Researcher: The target is a Rieske domain-containing protein from Actinoplanes, possibly just one domain of it. The site is made mostly of loops near the end of the chain, and the binder is a 78-residue minibinder.

Target sequence: MSGPDPVADAARAVRSQLDRLLPADQAAAAATELDAVLRRTDRGEATGPDLLAVLRRREPTRVAALSLLRGERAAAYRPLLGAALDVGGRYVCPRISCPETGDRLDDSEPVPRCPVHGVTMLRA

Starting binder: PNIYAKLPEEFKEAIIEGLMNGIKEEKVPVETIEEYVDMYIDQFGKLILKNNGFEYTEENKEKLKKQVLEVIRKELRQ

Here is the predicted structure of the unmutated complex.
Amino acid sequence: MSGPDPVADAARAVRSQLDRLLPADQAAAAATELDAVLRRTDRGEATGPDLLAVLRRREPTRVAALSLLRGERAAAYRPLLGAALDVGGRYVCPRISCPETGDRLDDSEPVPRCPVHGVTMLRA
Amino acid sequence: PNIYAKLPEEFKEAIIEGLMNGIKEEKVPVETIEEYVDMYIDQFGKLILKNNGFEYTEENKEKLKKQVLEVIRKELRQ
């Protein structure tokens, strides 16, 4: 099992799935970028935000990372999502009865806006 | 203490934008604003209270409703 760093664990999981997430040329580029940052992380020279910056460059890897960090595949484990997304997370439209949702990996991303109503979303 | 005042600024912004956008787009009559805020608190009150460290009780819902209603009425007077 991976170390105690949930962001690094998510990055390694996304790394192993790049062929399924991206076209071949994009997968090769993402692999190179992730491997470089993961090696720096293993040496204590990079941090979770550095890994997230690579993961957010391409929507499929960003979505996969969000899913893993929310614990959608590890629903039995309570704290995983909270540890990785304490300041970001899941958002909902603040209009009554609007079903729109948004996501934020961390504070480096802007708070989502509802694509239907154009208003700042409410953190769930 | 004031529950609304203790919310993070981004949280307050989302509440006010959602209510004001809804009131404007749905043309909510001024005499029914309280009922509209009631509906809002019924839908979002649990999320607002629990995510910000407050118990989800009728007392806290009523406090939040009154506080949000006062802010909305002030915004509409402008």

How does the binder sit?

Modeller: Its first two helices face the site. Residues numbered above 78 are the target's, and all mutations are in the binder. Every structure here, and every gain, loss or tie, is a computational estimate rather than a measurement.

Researcher: What does E17L/M39V do? E17 lies against target V119 and hydrogen-bonds to T120, including its backbone, while M39 touches I96.

Modeller: It ranks worse than the start. L17 still meets V119 and V39 still meets I96, but the hydrogen bonds to T120 are gone. Leucine's side chain cannot make them, which is a likely cost, though the shorter valine may contribute.

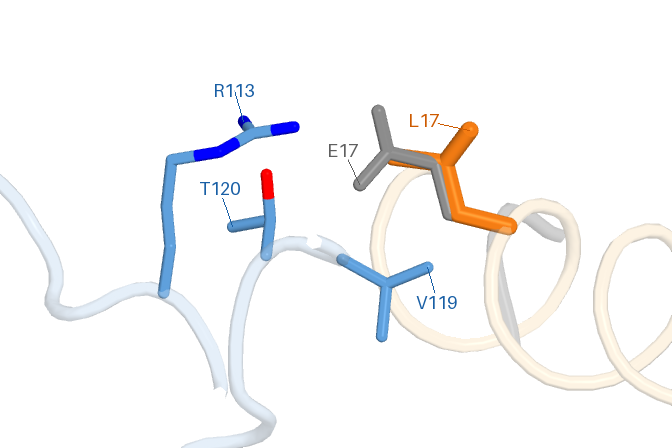
E17L beside target R113, V119 and T120, with the old side chain gray, the new one orange and target residues blue. These views use one predicted model apiece and draw its polar contacts as dashes; only those that persist from model to model count as bonds in the text.

Researcher: And E13K/A14M? E13 has no lasting target contact, and A14 rests on L122.

Modeller: Predicted affinity is lower. K13 finds no steady partner, while M14 reaches both T120 and L122. The contacts don't explain the drop, though extra bulk or the charge reversal might.

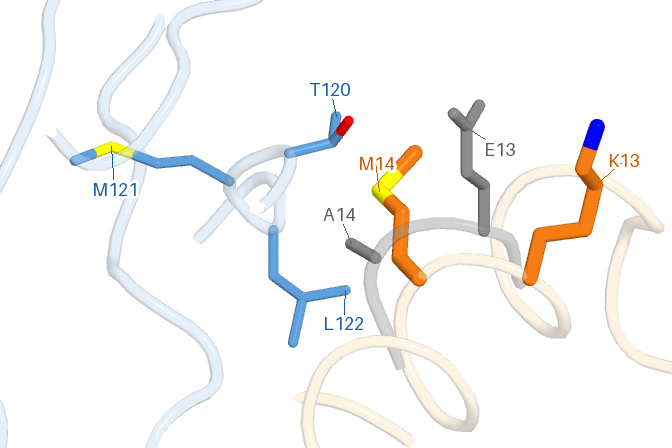
A14M and E13K with target T120, M121 and L122.

Researcher: How about N21Y/F44I? N21 hydrogen-bonds to R95 and lies against it and V119. F44, on the second helix, contacts P94, R95 and L122.

Modeller: That variant ranks far worse. It has no reliable bound arrangement, so new contacts can't be read. Tyrosine may crowd R95, and isoleucine may not span the surface that the phenyl ring covers.

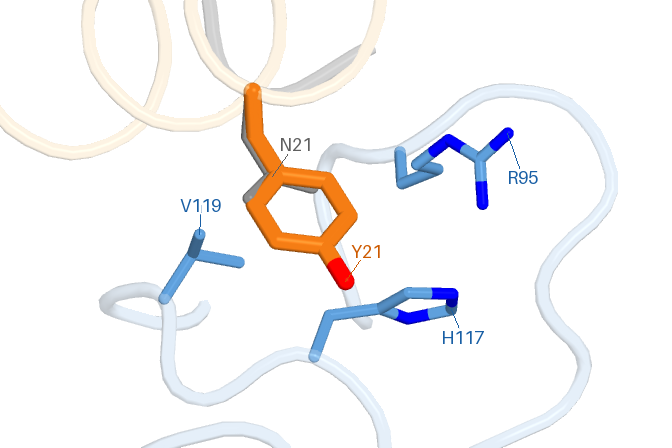
N21Y near target R95, H117 and V119.

Researcher: N21R/N51Q changes the same neighbour of R95, along with N51, which hydrogen-bonds to the backbone of R123 and A124. What happens?

Modeller: It is predicted to bind much more weakly, and its placement is uncertain. An arginine facing R95 would bring like charges together, although the longer glutamine could also fit poorly.

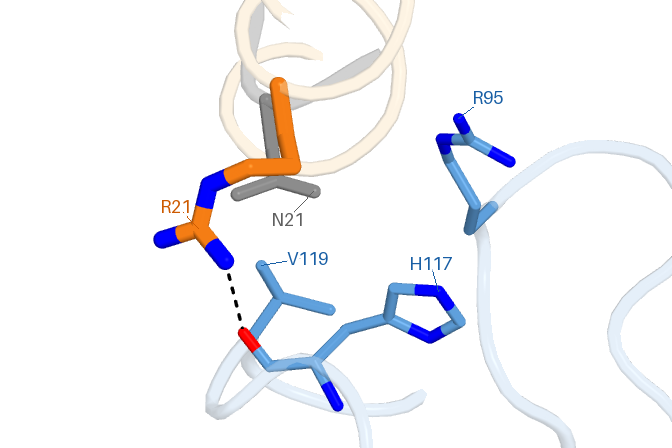
N21R alongside target R95, H117 and V119.

Researcher: What about F11G/A14H/L47D? All three original residues touch L122, with F11 also meeting R123 and L47 meeting A124.

Modeller: Predicted affinity is far lower, with no dependable docking. Aspartate puts a charge beside a hydrophobic patch, histidine adds bulk, and glycine can loosen a helix. Any of these could be responsible.

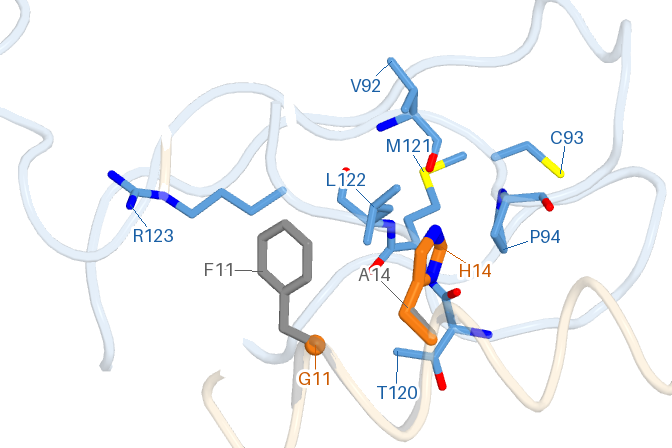
A14H and F11G, overlaid on the earlier pose, with target V92, P94, T120, L122 and R123.

Researcher: Take A14L/E26I. A14 sits on L122, and E26 forms a salt bridge with R95.

Modeller: This ranks much worse, and the binder has no clear position. Isoleucine cannot pair with the arginine's charge, and leucine may be too large for alanine's space.

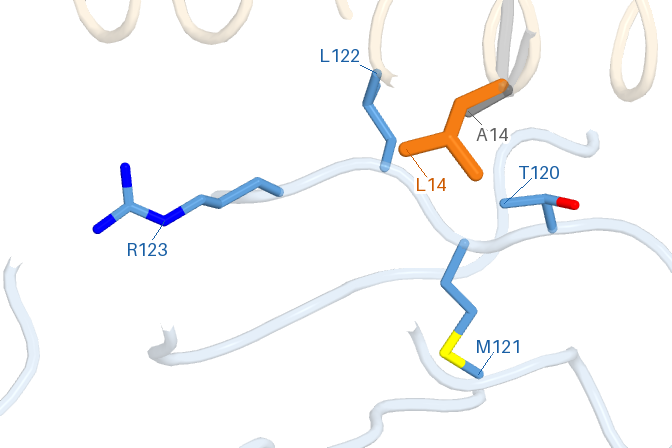
A14L, overlaid on the earlier pose, with target T120, M121, L122 and R123.

Researcher: Both E25 and E26 make salt bridges to R95. How does E25Q/E26P fare?

Modeller: Far worse in the ranking, without a trustworthy complex. Both negative charges disappear, probably leaving R95 poorly matched, and proline may also distort the end of the first helix.

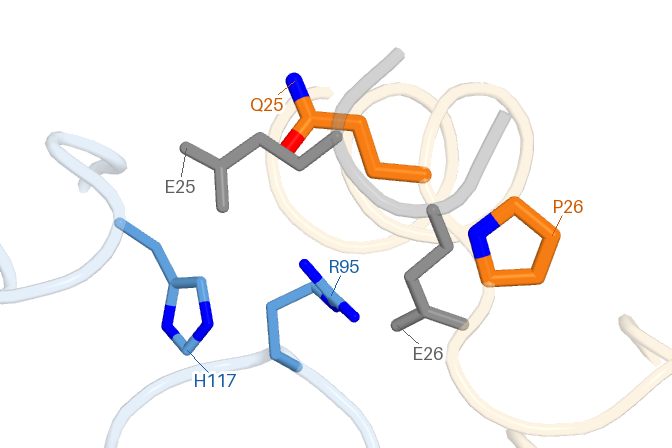
E25Q and E26P near target R95 and H117.

Researcher: And E10A/E26D/L47F? E10 only grazes R104 and V111, E26 pairs with R95, and L47 lies on L122 and A124.

Modeller: Much weaker binding is predicted, and the geometry is unresolved. Aspartate keeps the charge but may fall short of R95, or phenylalanine may overfill leucine's place. The effects can't be separated.

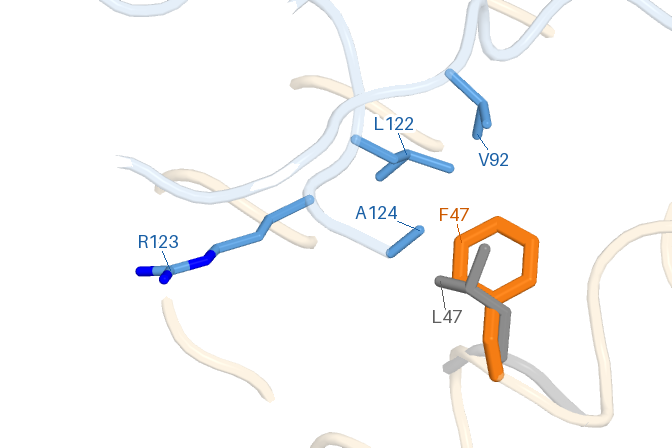
L47F with target V92, L122, R123 and A124.

Researcher: What does Y40F/N51S give? Y40 leans on I96, and N51 bonds to the backbone of R123 and A124.

Modeller: It ranks better and becomes the current lead. F40 contacts P94 as well as I96, while S51 merely brushes R123. Losing the hydroxyl plausibly lets the ring settle against these nonpolar residues, but the credit belongs to the pair. In this model, binder E13 and A14 also reach T120, and E17 gains a salt bridge to R113.

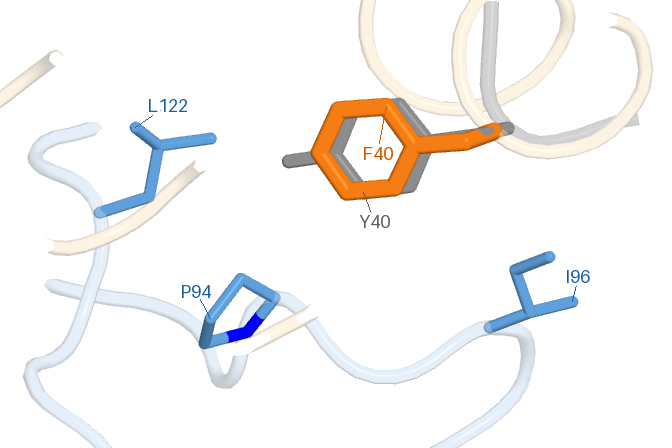
Y40F with target P94, I96 and L122.

Researcher: On that lead, how is E26S/Y36W/I48F? E26 pairs with R95, Y36 touches I96, and I48 just skims L122.

Modeller: Predicted affinity is much lower, and no convincing pose emerges. Serine gives up the salt bridge, and the two larger side chains may disturb how the second helix sits.

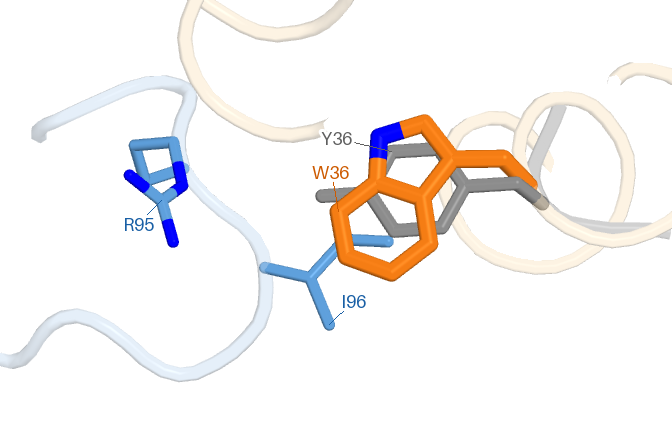
Y36W, overlaid on the earlier pose, beside target R95 and I96.

Researcher: What about E10N/A14M? E10 lightly touches V111 and T120, and A14 rests on T120 and L122.

Modeller: It ranks far worse than the current lead. M14 keeps alanine's partners, but N10 has no steady contact. Binder F11 also loses R123, and E13 loses its hydrogen bond and packing with T120. Methionine may be wedging this end of the helix away, though it isn't changed alone.

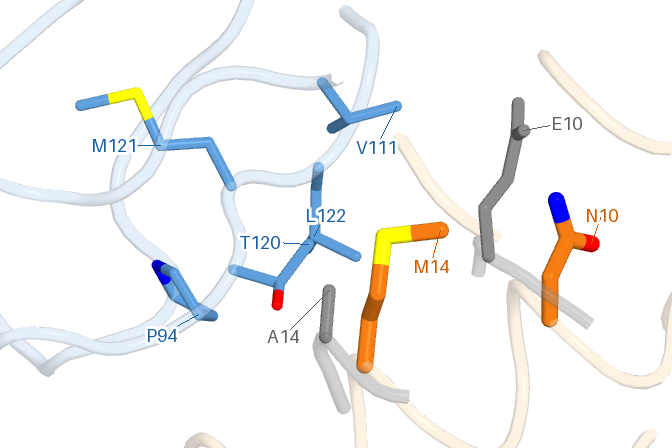
A14M and E10N with target P94, V111, T120, M121 and L122.

Researcher: Consider E13D/E17Q/F40L. E13 and E17 hydrogen-bond to T120, E17 also engages R113 and V119, and F40 covers P94 and I96.

Modeller: The variant is predicted to bind far more weakly, with its orientation in doubt. These substitutions look conservative, yet glutamine lacks the charge for R113, aspartate has less reach, and leucine lacks the flat ring.

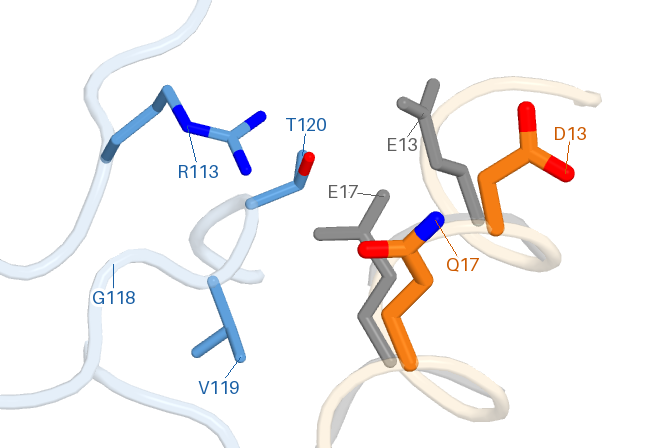
E17Q and E13D, overlaid on the earlier pose, with target R113, G118, V119 and T120.

Researcher: And Y36M/Q43A/L47F? Y36 and Q43 both touch I96, Q43 hydrogen-bonds to the S97 backbone, and L47 meets L122 and A124.

Modeller: That ranks much worse, with no settled binding mode. Alanine cannot keep the bond to S97, and the cover over I96 probably thins. L47F again appears in a poor variant, but again with other mutations.

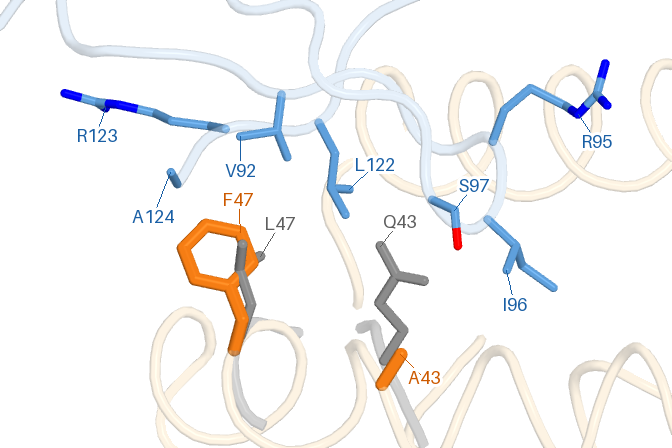
L47F and Q43A, overlaid on the earlier pose, with target I96, S97, L122, R123 and A124.

Researcher: E25Y/E26W puts aromatic rings in place of the glutamates that pair with R95. What is the result?

Modeller: Far lower predicted affinity, and no pose to rely on. Aromatic rings can stack against arginine, but here they seem a poor substitute for negative charge.

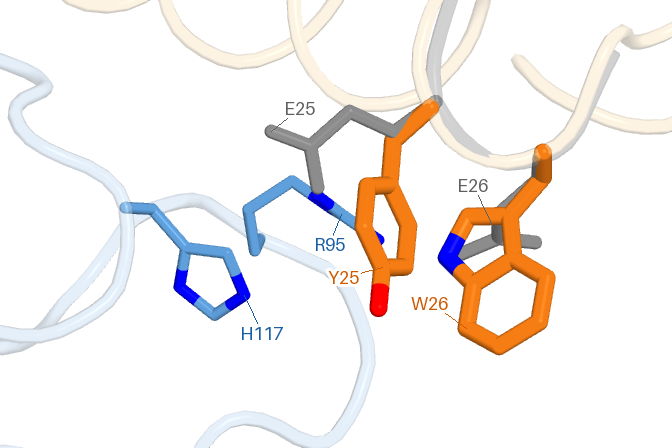
E26W and E25Y, overlaid on the earlier pose, near target R95 and H117.

Researcher: How does A14K/E17Q compare? A14 contacts T120 and L122, and E17 engages R113, V119 and T120.

Modeller: It ranks far worse, and where it binds is unclear. Lysine adds bulk and positive charge while glutamine removes negative charge, a combination that probably suits the surface near R113 badly.

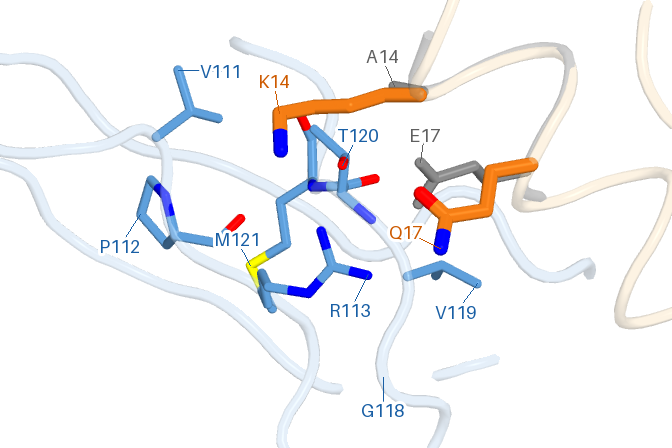
A14K and E17Q, overlaid on the earlier pose, with target V111, R113, V119 and T120.

Researcher: What about F11D/E13T/N21S? F11 lies on L122 and R123, E13 touches and hydrogen-bonds to T120, and N21 bonds to R95 beside V119.

Modeller: Predicted affinity is about the same, so the current lead stays. D11 forms a salt bridge with R123, T13 touches T120 without the hydrogen bond, and S21 still bonds to R95. Binder F44 gains V92, and I48 closes onto L122. Gains and losses may cancel, and the ring at position 11 appears dispensable.

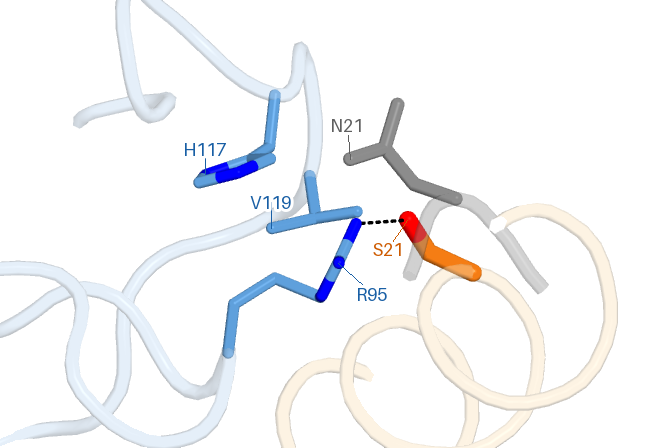
N21S with target R95, H117 and V119.

Researcher: And F11A/E13T/N21D? It again replaces F11 on L122 and R123, E13 on T120, and N21 against R95 and V119.

Modeller: This variant is predicted to bind more tightly and becomes the current lead. D21 keeps both neighbours and makes a salt bridge with R95. A11 hardly reaches L122, and T13 rests on T120. F44 again gains V92, I48 meets L122, and S51 bonds to the A124 backbone. The added charge at R95 is a plausible reason, but position 11 also differs from the preceding variant.

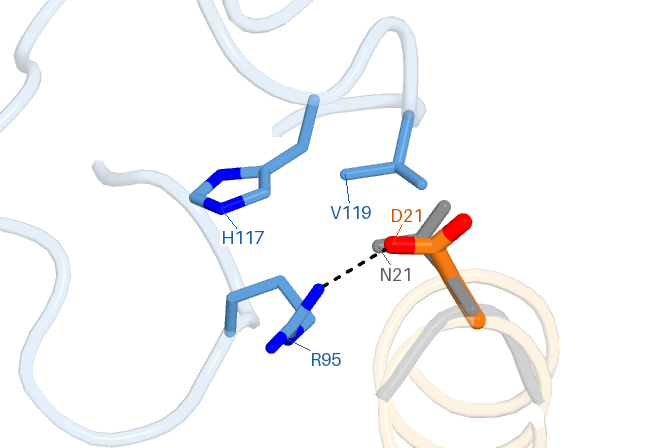
N21D with target R95, H117 and V119.

Researcher: Which design is best overall?

Modeller: The one carrying F11A/E13T/N21D/Y40F/N51S. It ranks far better than the start, and its interface is predicted with confidence.

Final binder: PNIYAKLPEEAKTAIIEGLMDGIKEEKVPVETIEEYVDMFIDQFGKLILKSNGFEYTEENKEKLKKQVLEVIRKELRQ

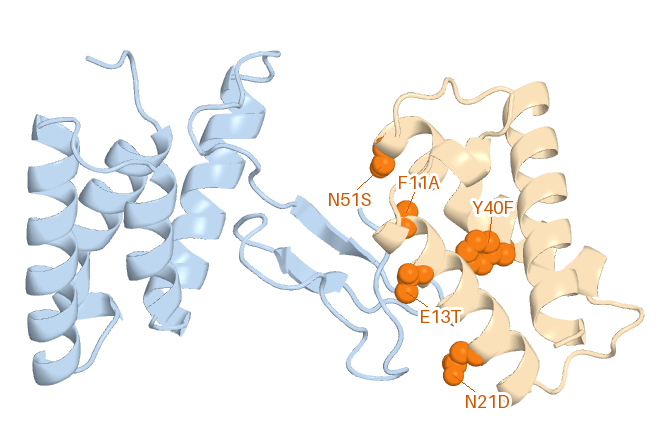
The whole final complex, with the target pale blue, the binder pale orange and side chains that differ from the start as orange spheres.

Researcher: So what does this target want from a binder?

Modeller: The predictions favor an acidic first helix, with D21, E25 and E26 around target R95, and E17 pairing with R113 while hydrogen-bonding to T120. Alanine suits position 14, close against T120 and L122. Positions 11 and 13 accept smaller residues.

On the second helix they favor hydrophobic cover: Y36, M39 and F40 over I96, F44 across V92 to R95 and L122, and L47 and I48 on L122. Q43 and S51 add hydrogen bonds to the target's backbone.

They disfavor replacing E17, E25 or E26, enlarging A14, putting a bulky or positive residue at 21, and making position 47 charged or aromatic. Since every variant combines mutations, these preferences are inferred from patterns across them.